# A minibinder for the Plectrovirus-related protein of Spiroplasma

The target is the Plectrovirus-related protein from Spiroplasma.

Target sequence: MVINNKNCSYVIDNSDNTVFISGNPKKSYLFPLFITEQKQIFFIRMISIFPKSDEKNYVEILNWNEIEKLKKTTYIRFDKNKNDIHSKWEYKIKKYEYIYDEKIEQYREEILRKALKCIYIQPIYYKYINEELEKIKK

Starting binder sequence: NLLGLSKEELEAIIEYLKYILHQLWDELYRANGAEGEVYSYEESKRRTKTPEAKRIRREIDIVQDIIEYLMDQL

Folding the sequences together gives this model.
């Protein structure tokens, strides 16, 4: 997806200070789902916590050890905890680290198609996700 | 399945409930005065303040739980 004139597979927010557990700041790994006409970007979190045994709506990124910035097995989860999808204005993420990785790009279609099947997202998102899927088919 | 329904019957009910769910989201947007806006789920929660909007939000949660249960029967 193009963000701030850059091809972007995911972003890293190195300034996420929500928790200091061991004296190290936490990083947020964010997968961009779509961008609106007003330049608001909607993200889903990329997480390293193993999905619960009954959780079915996730994508596992198995080649994480070939992806320089990902240090653990990584998941994108679509569950009823609706907190994994959030948004930022494009101008507010200028300090984020933008990563383009072809190995992550191979999952983009699967992630977007699973988002369309998710009953926990707002229906207004469906048109934007479909627009992103049409870009991939080209 | 545990409900004694055919696959076709379950799928038809699920599709109807998805339709209802979409209508409930539209009603919530209207109740919050937010028609045509795109905002995060957390912003939707912050904007849901009136008793009517909170009732609609609870109805959305209930319908989502029912759909999830029915999908698990497939």
């Amino acid at each position: 997806m193009v963000i701030n004139n850059k091809n972007c597979s995911y972003v890293i927010d190195n300034s996420d200070n929500t928790v200091f557990i061991s004296g190290n700041p936490k990083k947020s790994y964010l997968f961009p789902l779509f961008i609106t006409e007003q330049k608001q970007i909607f993200f889903i979190r990329m997480i390293s916590i193993f999905p619960k045994s009954d959780e079915k709506n996730y994508v596992e990124i198995l080649n994480w050890n070939e992806i320089e910035k990902l240090k653990k097995t990584t998941y994108i989860r679509f569950d009823k905890n609706k907190n994994d999808i959030h948004s930022k204005w494009e101008y507010k993420i200028k300090k984020y680290e933008y990563i383009y990785d072809e190995k992550i790009e191979q999952y983009r279609e699967e992630i977007l198609r699973k988002a369309l099947k998710c009953i926990y997202i707002q229906p207004i998102y469906y048109k934007y996700i479909n627009e992103e899927l049409e870009k991939i088919k080209k | 399945n545990l409900l004694g329904l055919s696959k076709e019957e379950l799928e038809a009910i699920i599709e109807y409930l998805k339709y209802i769910l979409h209508q409930l989201w539209d009603e919530l947007y209207r109740a919050n005065g937010a028609e045509g806006e795109v905002y995060s789920y957390e912003e939707s929660k912050r904007r849901t303040k009136t008793p009517e909007a909170k009732r609609i939000r609870r109805e959305i949660d209930i319908v989502q739980d029912i759909i999830e249960y029915l999908m698990d029967q497939l």

All structures and outcomes here were computed rather than measured, with the effect of each change judged from a predicted model of the interface.

## 1. V38M

Changing the binder's V38 to methionine lowered predicted affinity. The valine sat in a loop and rested against a largely hydrophobic patch formed by target T36, F42, I124, Y125 and Y128. With methionine, the binder could not be placed reliably. The longer, more flexible side chain may have fitted this patch poorly.

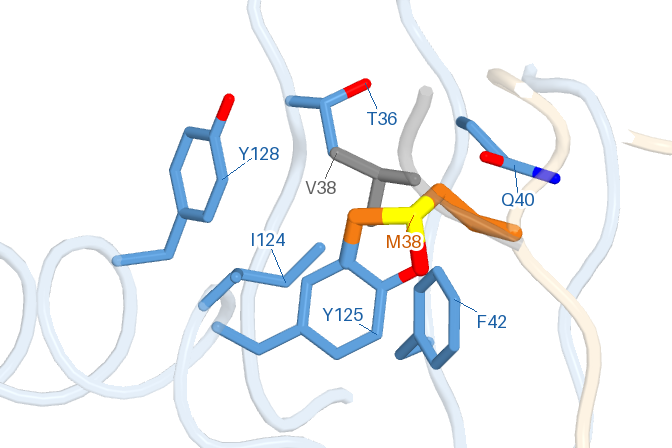
V38M near target T36, F42, I124, Y125 and Y128, with the old side chain gray, the new one orange and target residues blue. Dashes in these pictures mark polar contacts in a single prediction; some don't hold up in repeat predictions, and the text doesn't count them.

## 2. V38I

With V38I, the modelled interface deteriorated. Isoleucine kept all of valine's partners and also reached target F34, while binder Q64 gained packing against target I119. These added contacts do not explain the loss, and the starting design remained the incumbent.

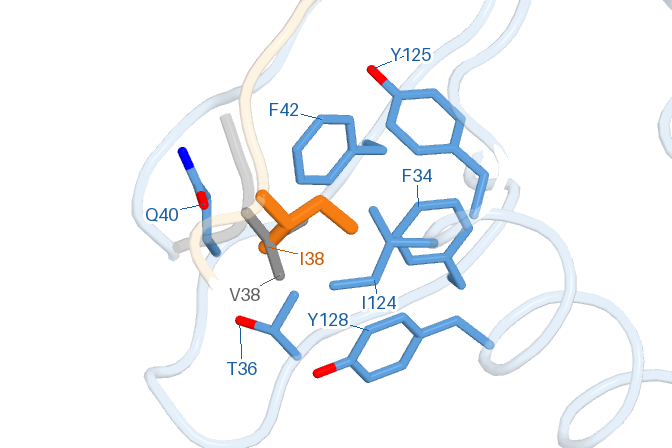
V38I among target F34, T36, F42, I124, Y125 and Y128.

## 3. Q64A

Predicted binding was much weaker after Q64A. From the binder's third helix, the glutamine had hydrogen-bonded to the backbone of target I119 and leaned on target Y120. Alanine has no side-chain group to make that bond, and the variant had no dependable pose. In this sequence background, the glutamine may have helped hold the helix in place.

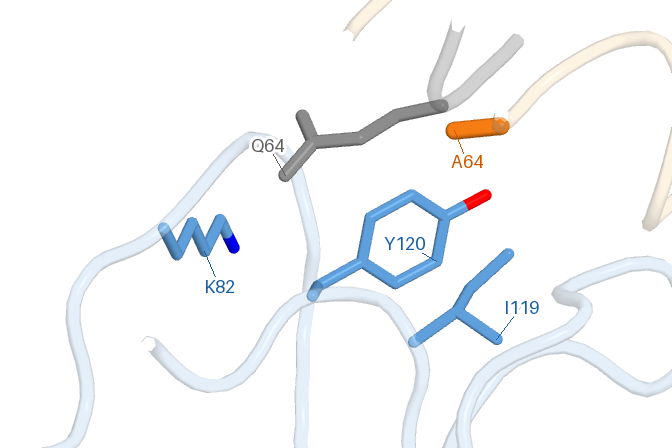
Q64A beside target K82, I119 and Y120.

## 4. E68Q

E68Q gave a much higher predicted affinity and became the incumbent. The glutamate, one turn beyond position 64, had hydrogen-bonded to target Y120. Glutamine packed against that tyrosine instead, and binder D65 took over the hydrogen bond, while binder Y29 lost its packing on target I124. Since the two side chains are nearly the same size, removing a negative charge close to D65 plausibly let this polar surface settle better around Y120.

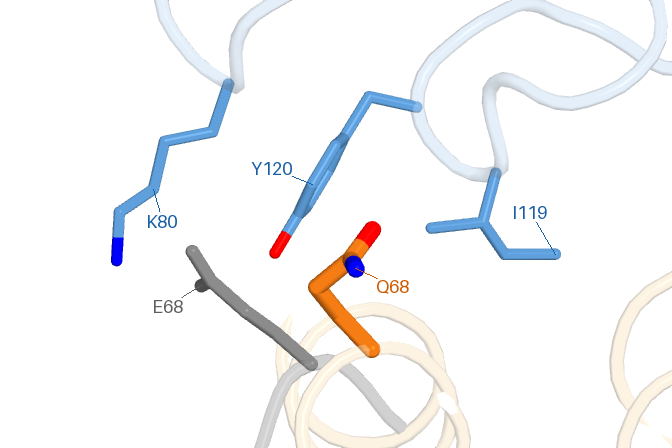
E68Q next to target K80, I119 and Y120.

## 5. D72Y

The modelled interface deteriorated with D72Y. Farther along the third helix, the aspartate had made no lasting contact with the target. Tyrosine reached target D54, and binder Q68 replaced D65 as the hydrogen-bond partner of target Y120. Meanwhile, K18 and L21 on the binder's first helix lost their packing against target I119, which the new peripheral contact may not have offset.

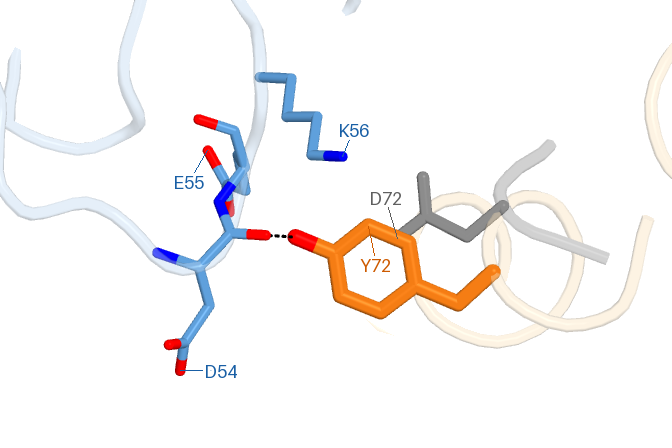
D72Y near target D54, E55 and K56.

## 6. S40R

Arginine in place of the binder's S40 made predicted binding weaker. In the incumbent, this loop serine only grazed target F42, S87, Q122 and Y125. Arginine found no stable partner, and the pose shifted. Binder E42 gained a hydrogen bond to target Y125, but binder K18 and L21 left target I119, and binder V38 left target T36. The site probably had too little room for so long a side chain.

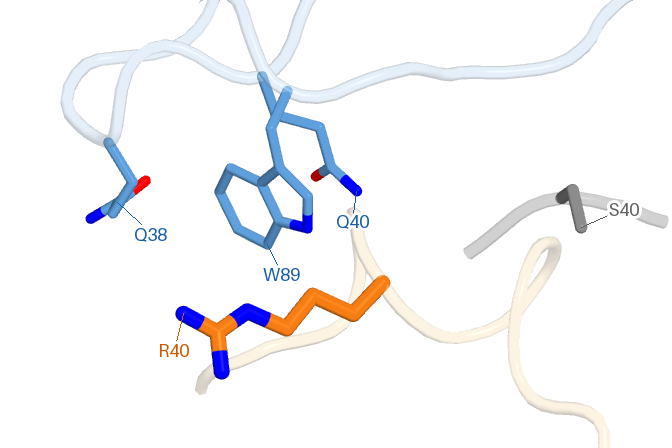
S40R with target Q38, Q40 and W89, the old binder laid onto the new pose.

## 7. Q68V

Predicted affinity was far lower for Q68V. The glutamine had lain against target Y120, whereas valine packed on target K80 and I119. Binder Q64 also gained contact with I119, but binder L21 lost it, and the hydrogen bond from binder D65 to Y120 disappeared. A branched, nonpolar side chain seemed ill suited to the polar arrangement around that tyrosine.

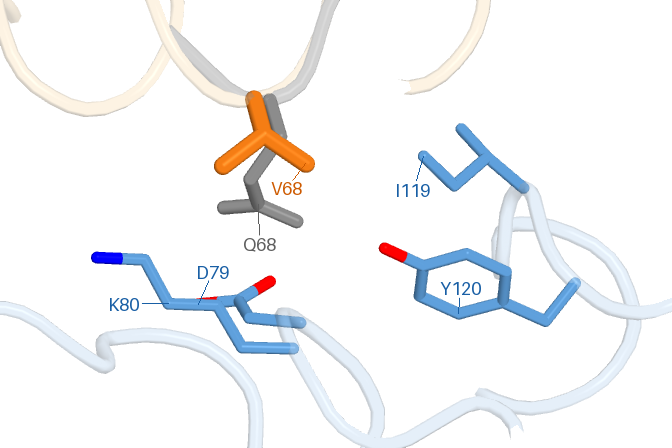
Q68V near target D79, K80, I119 and Y120, the old binder laid onto the new pose.

## 8. S40L

S40L caused the modelled interface to deteriorate sharply. Serine's light contacts gave way to a complex with no trustworthy pose. Leucine and arginine differ in chemistry but are both much larger than serine, which suggested that size was the problem.

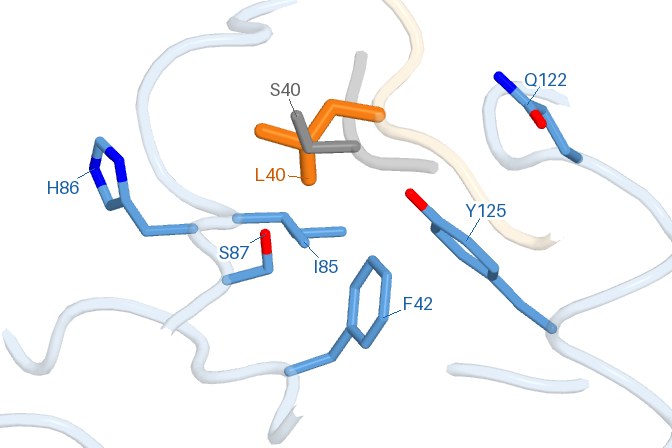
S40L among target F42, I85, H86, S87, Q122 and Y125.

## 9. Y41D

Predicted binding was stronger with Y41D, which was carried forward. The tyrosine, in the binder's second helix, had packed against target K82. Aspartate instead nestled against target D84 and I85, making a backbone-to-backbone hydrogen bond with I85, another bond to the I85 backbone, and one to target Q122.

Next door, binder S40 gained packing on target H86 and a backbone hydrogen bond to Q122, and binder Q68 bonded to target Y120. The smaller residue probably allowed the main chains to approach. That apparently outweighed the like charge of D84 and the loss of packing from binder K18 and L21 to target I119 and from binder V38 to target T36.

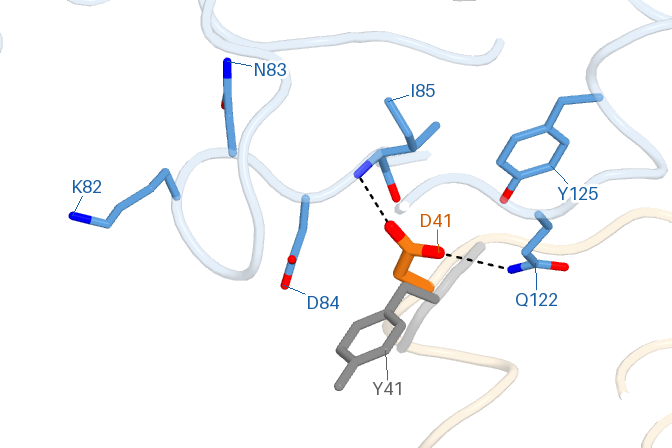
Y41D beside target K82, D84, I85, Q122 and Y125.

## 10. V38H

V38H brought a large drop in predicted affinity. Histidine hydrogen-bonded to target Y128 and still packed on it and on I124, but gave up valine's contacts with target F42 and Y125. Binder S40 also lost its bond to target Q122, binder D41 its packing on target I85, and binder H22 its contact with target Y126. A bulky polar ring on this hydrophobic patch may have unsettled the loop.

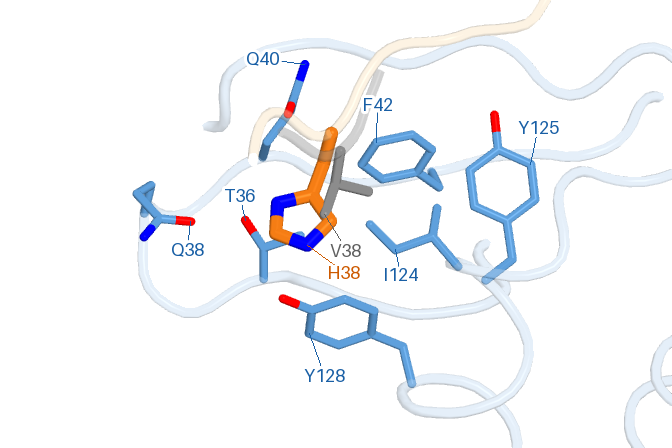
V38H near target F42, I124, Y125 and Y128.

## 11. V38A

Trimming the same residue, V38A, left predicted binding about the same, and valine stayed. Alanine touched only target I124, giving up F42, Y125 and Y128. Given how the larger replacements fared, avoiding crowding seemed to matter more than filling the patch.

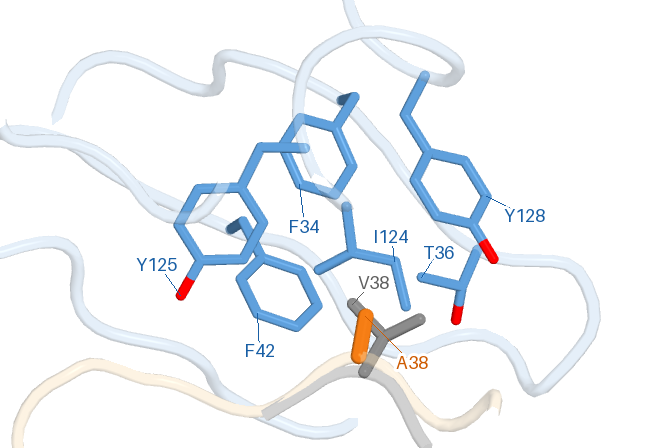
V38A facing target F42, I124, Y125 and Y128.

## 12. V38L and S40L

Together, V38L and S40L made predicted binding much weaker. L38 kept valine's partners, but L40 lost serine's packing on target H86 and its backbone bond to target Q122. Between them, binder Y39 lost its backbone hydrogen bonds to target Q122 and Y125.

New contacts, including a salt bridge from binder D61 to target K80, did not compensate. S40L had already been damaging alone and is the likelier cause, though this variant could not separate the two changes.

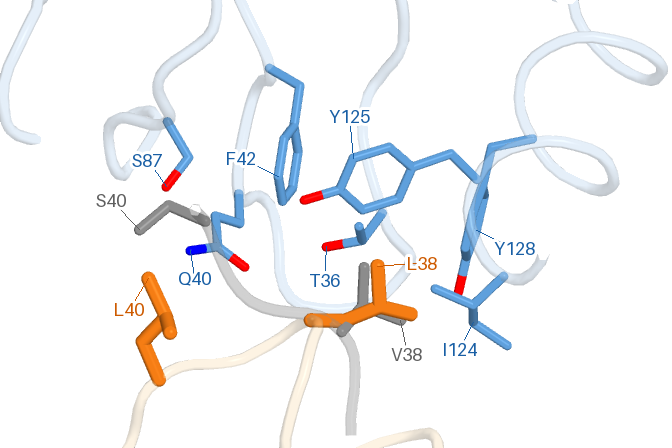
V38L and S40L near target F42, S87, I124, Y125 and Y128.

## 13. Q68S

Predicted affinity was essentially unchanged by Q68S, so the incumbent kept its glutamine. Serine preserved the hydrogen bond that Q68 had been making to target Y120. In contrast with valine, this suggested that neutral polarity counted for more than side-chain length.

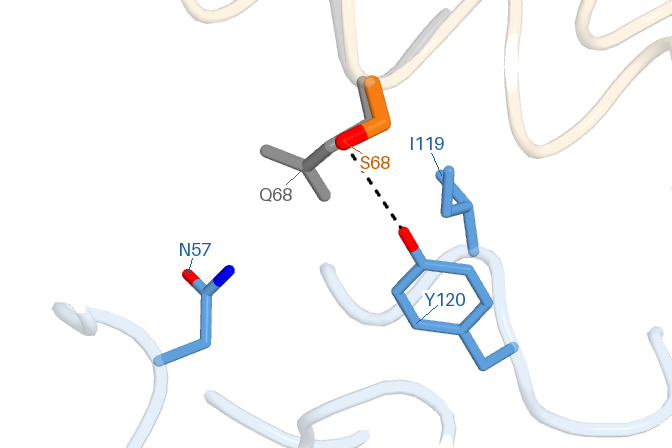
Q68S next to target N57, I119 and Y120.

## 14. V38E and Q68F

The modelled interface deteriorated greatly when V38E was paired with Q68F. Valine had covered the hydrophobic patch and glutamine had bonded to target Y120, but the variant could not be docked with any confidence. Glutamate would put a charge on that patch, and phenylalanine cannot make glutamine's hydrogen bond. Either change, or both, could have been responsible.

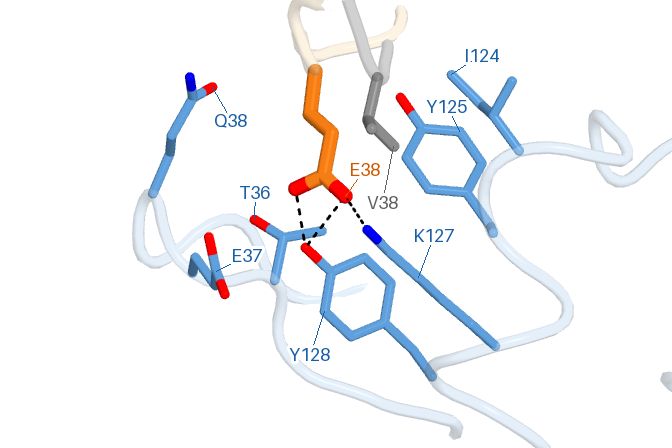
V38E near target T36, I124, Y125, K127 and Y128.

## 15. D41T and Q64A

Combining D41T with Q64A raised predicted affinity, and this variant became the incumbent. Threonine kept both hydrogen bonds to the backbone of target I85 and the packing on target D84. It shed the charge repulsion with D84, along with the bond to target Q122 and the packing on I85.

A64 lost glutamine's bond to the target I119 backbone but packed on both I119 and Y120. Binder K18 and L21 returned to I119, and binder D65 replaced Q68 in bonding to Y120. Relief of the repulsion is a plausible contributor, but neither change was tested alone in this background. Since Q64A had been very harmful in the starting design, its effect appeared to depend on the rest of the sequence.

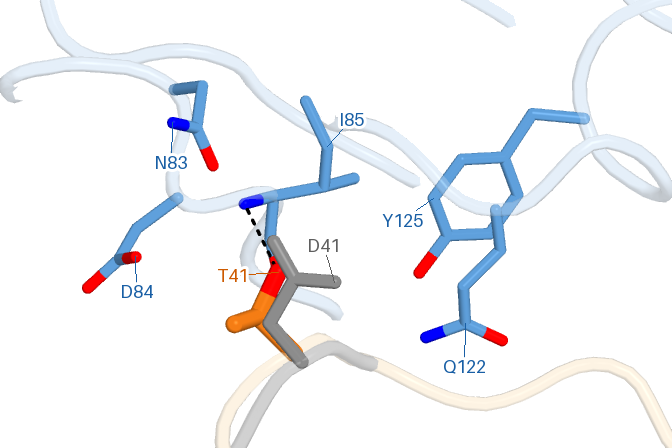
D41T beside target N83, D84, I85, Q122 and Y125.

## 16. L21V

L21V made no real difference to the modelled interface and was not kept. Leucine had packed against target I119 from the first helix, and the shorter valine only brushed it. Binder K18 also lost contact with I119, while binder D65 gained packing on target K80. Close packing from position 21 therefore seemed dispensable.

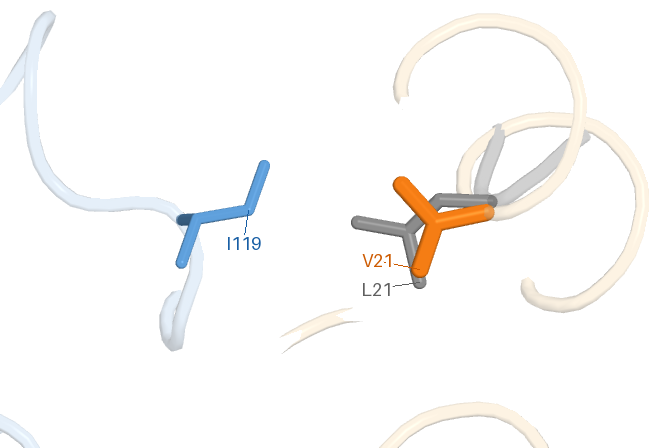
L21V opposite target I119.

## The final design

The best design was variant 15, which differed from the start by Y41T, Q64A and E68Q. Its predicted binding was much stronger than the starting design's, and its interface was modelled with confidence.

Final binder sequence: NLLGLSKEELEAIIEYLKYILHQLWDELYRANGAEGEVYSTEESKRRTKTPEAKRIRREIDIVADIIQYLMDQL

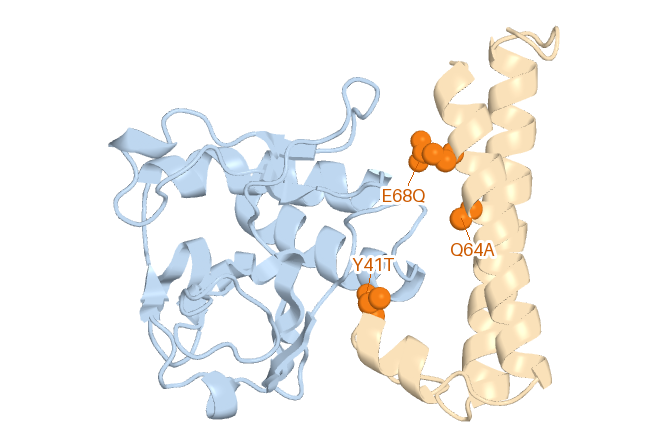
The whole final complex, with the target pale blue, the binder pale orange and the side chains that differ from the start as orange spheres.

## What this target wants

The predictions favor a binder that wraps target residues 119 to 128 and also meets the backbone of I85. On the binder's first helix, K18 and L21 covered target I119, while H22, W25 and Y29 lined target Q122 to I124. Of these, only L21 was varied, and it tolerated valine.

In the binder's loop, the predictions favor small side chains that leave room for the backbone hydrogen bonds of Y39 and S40. Position 38 suited valine or alanine against the patch around target F42 and I124, and every larger replacement fared worse. Position 40 suited serine rather than arginine or leucine. Position 41 favored a compact polar residue able to bond to the target I85 backbone, with threonine also avoiding a negative charge beside target D84.

On the third helix, binder I67 packed on target I119, and binder D65 paired with target K80 and Y120. The predictions favor neutral, polar glutamine or serine at position 68 over glutamate or valine, and disfavor tyrosine at 72. Alanine at 64 was supported only in the company of T41 and Q68.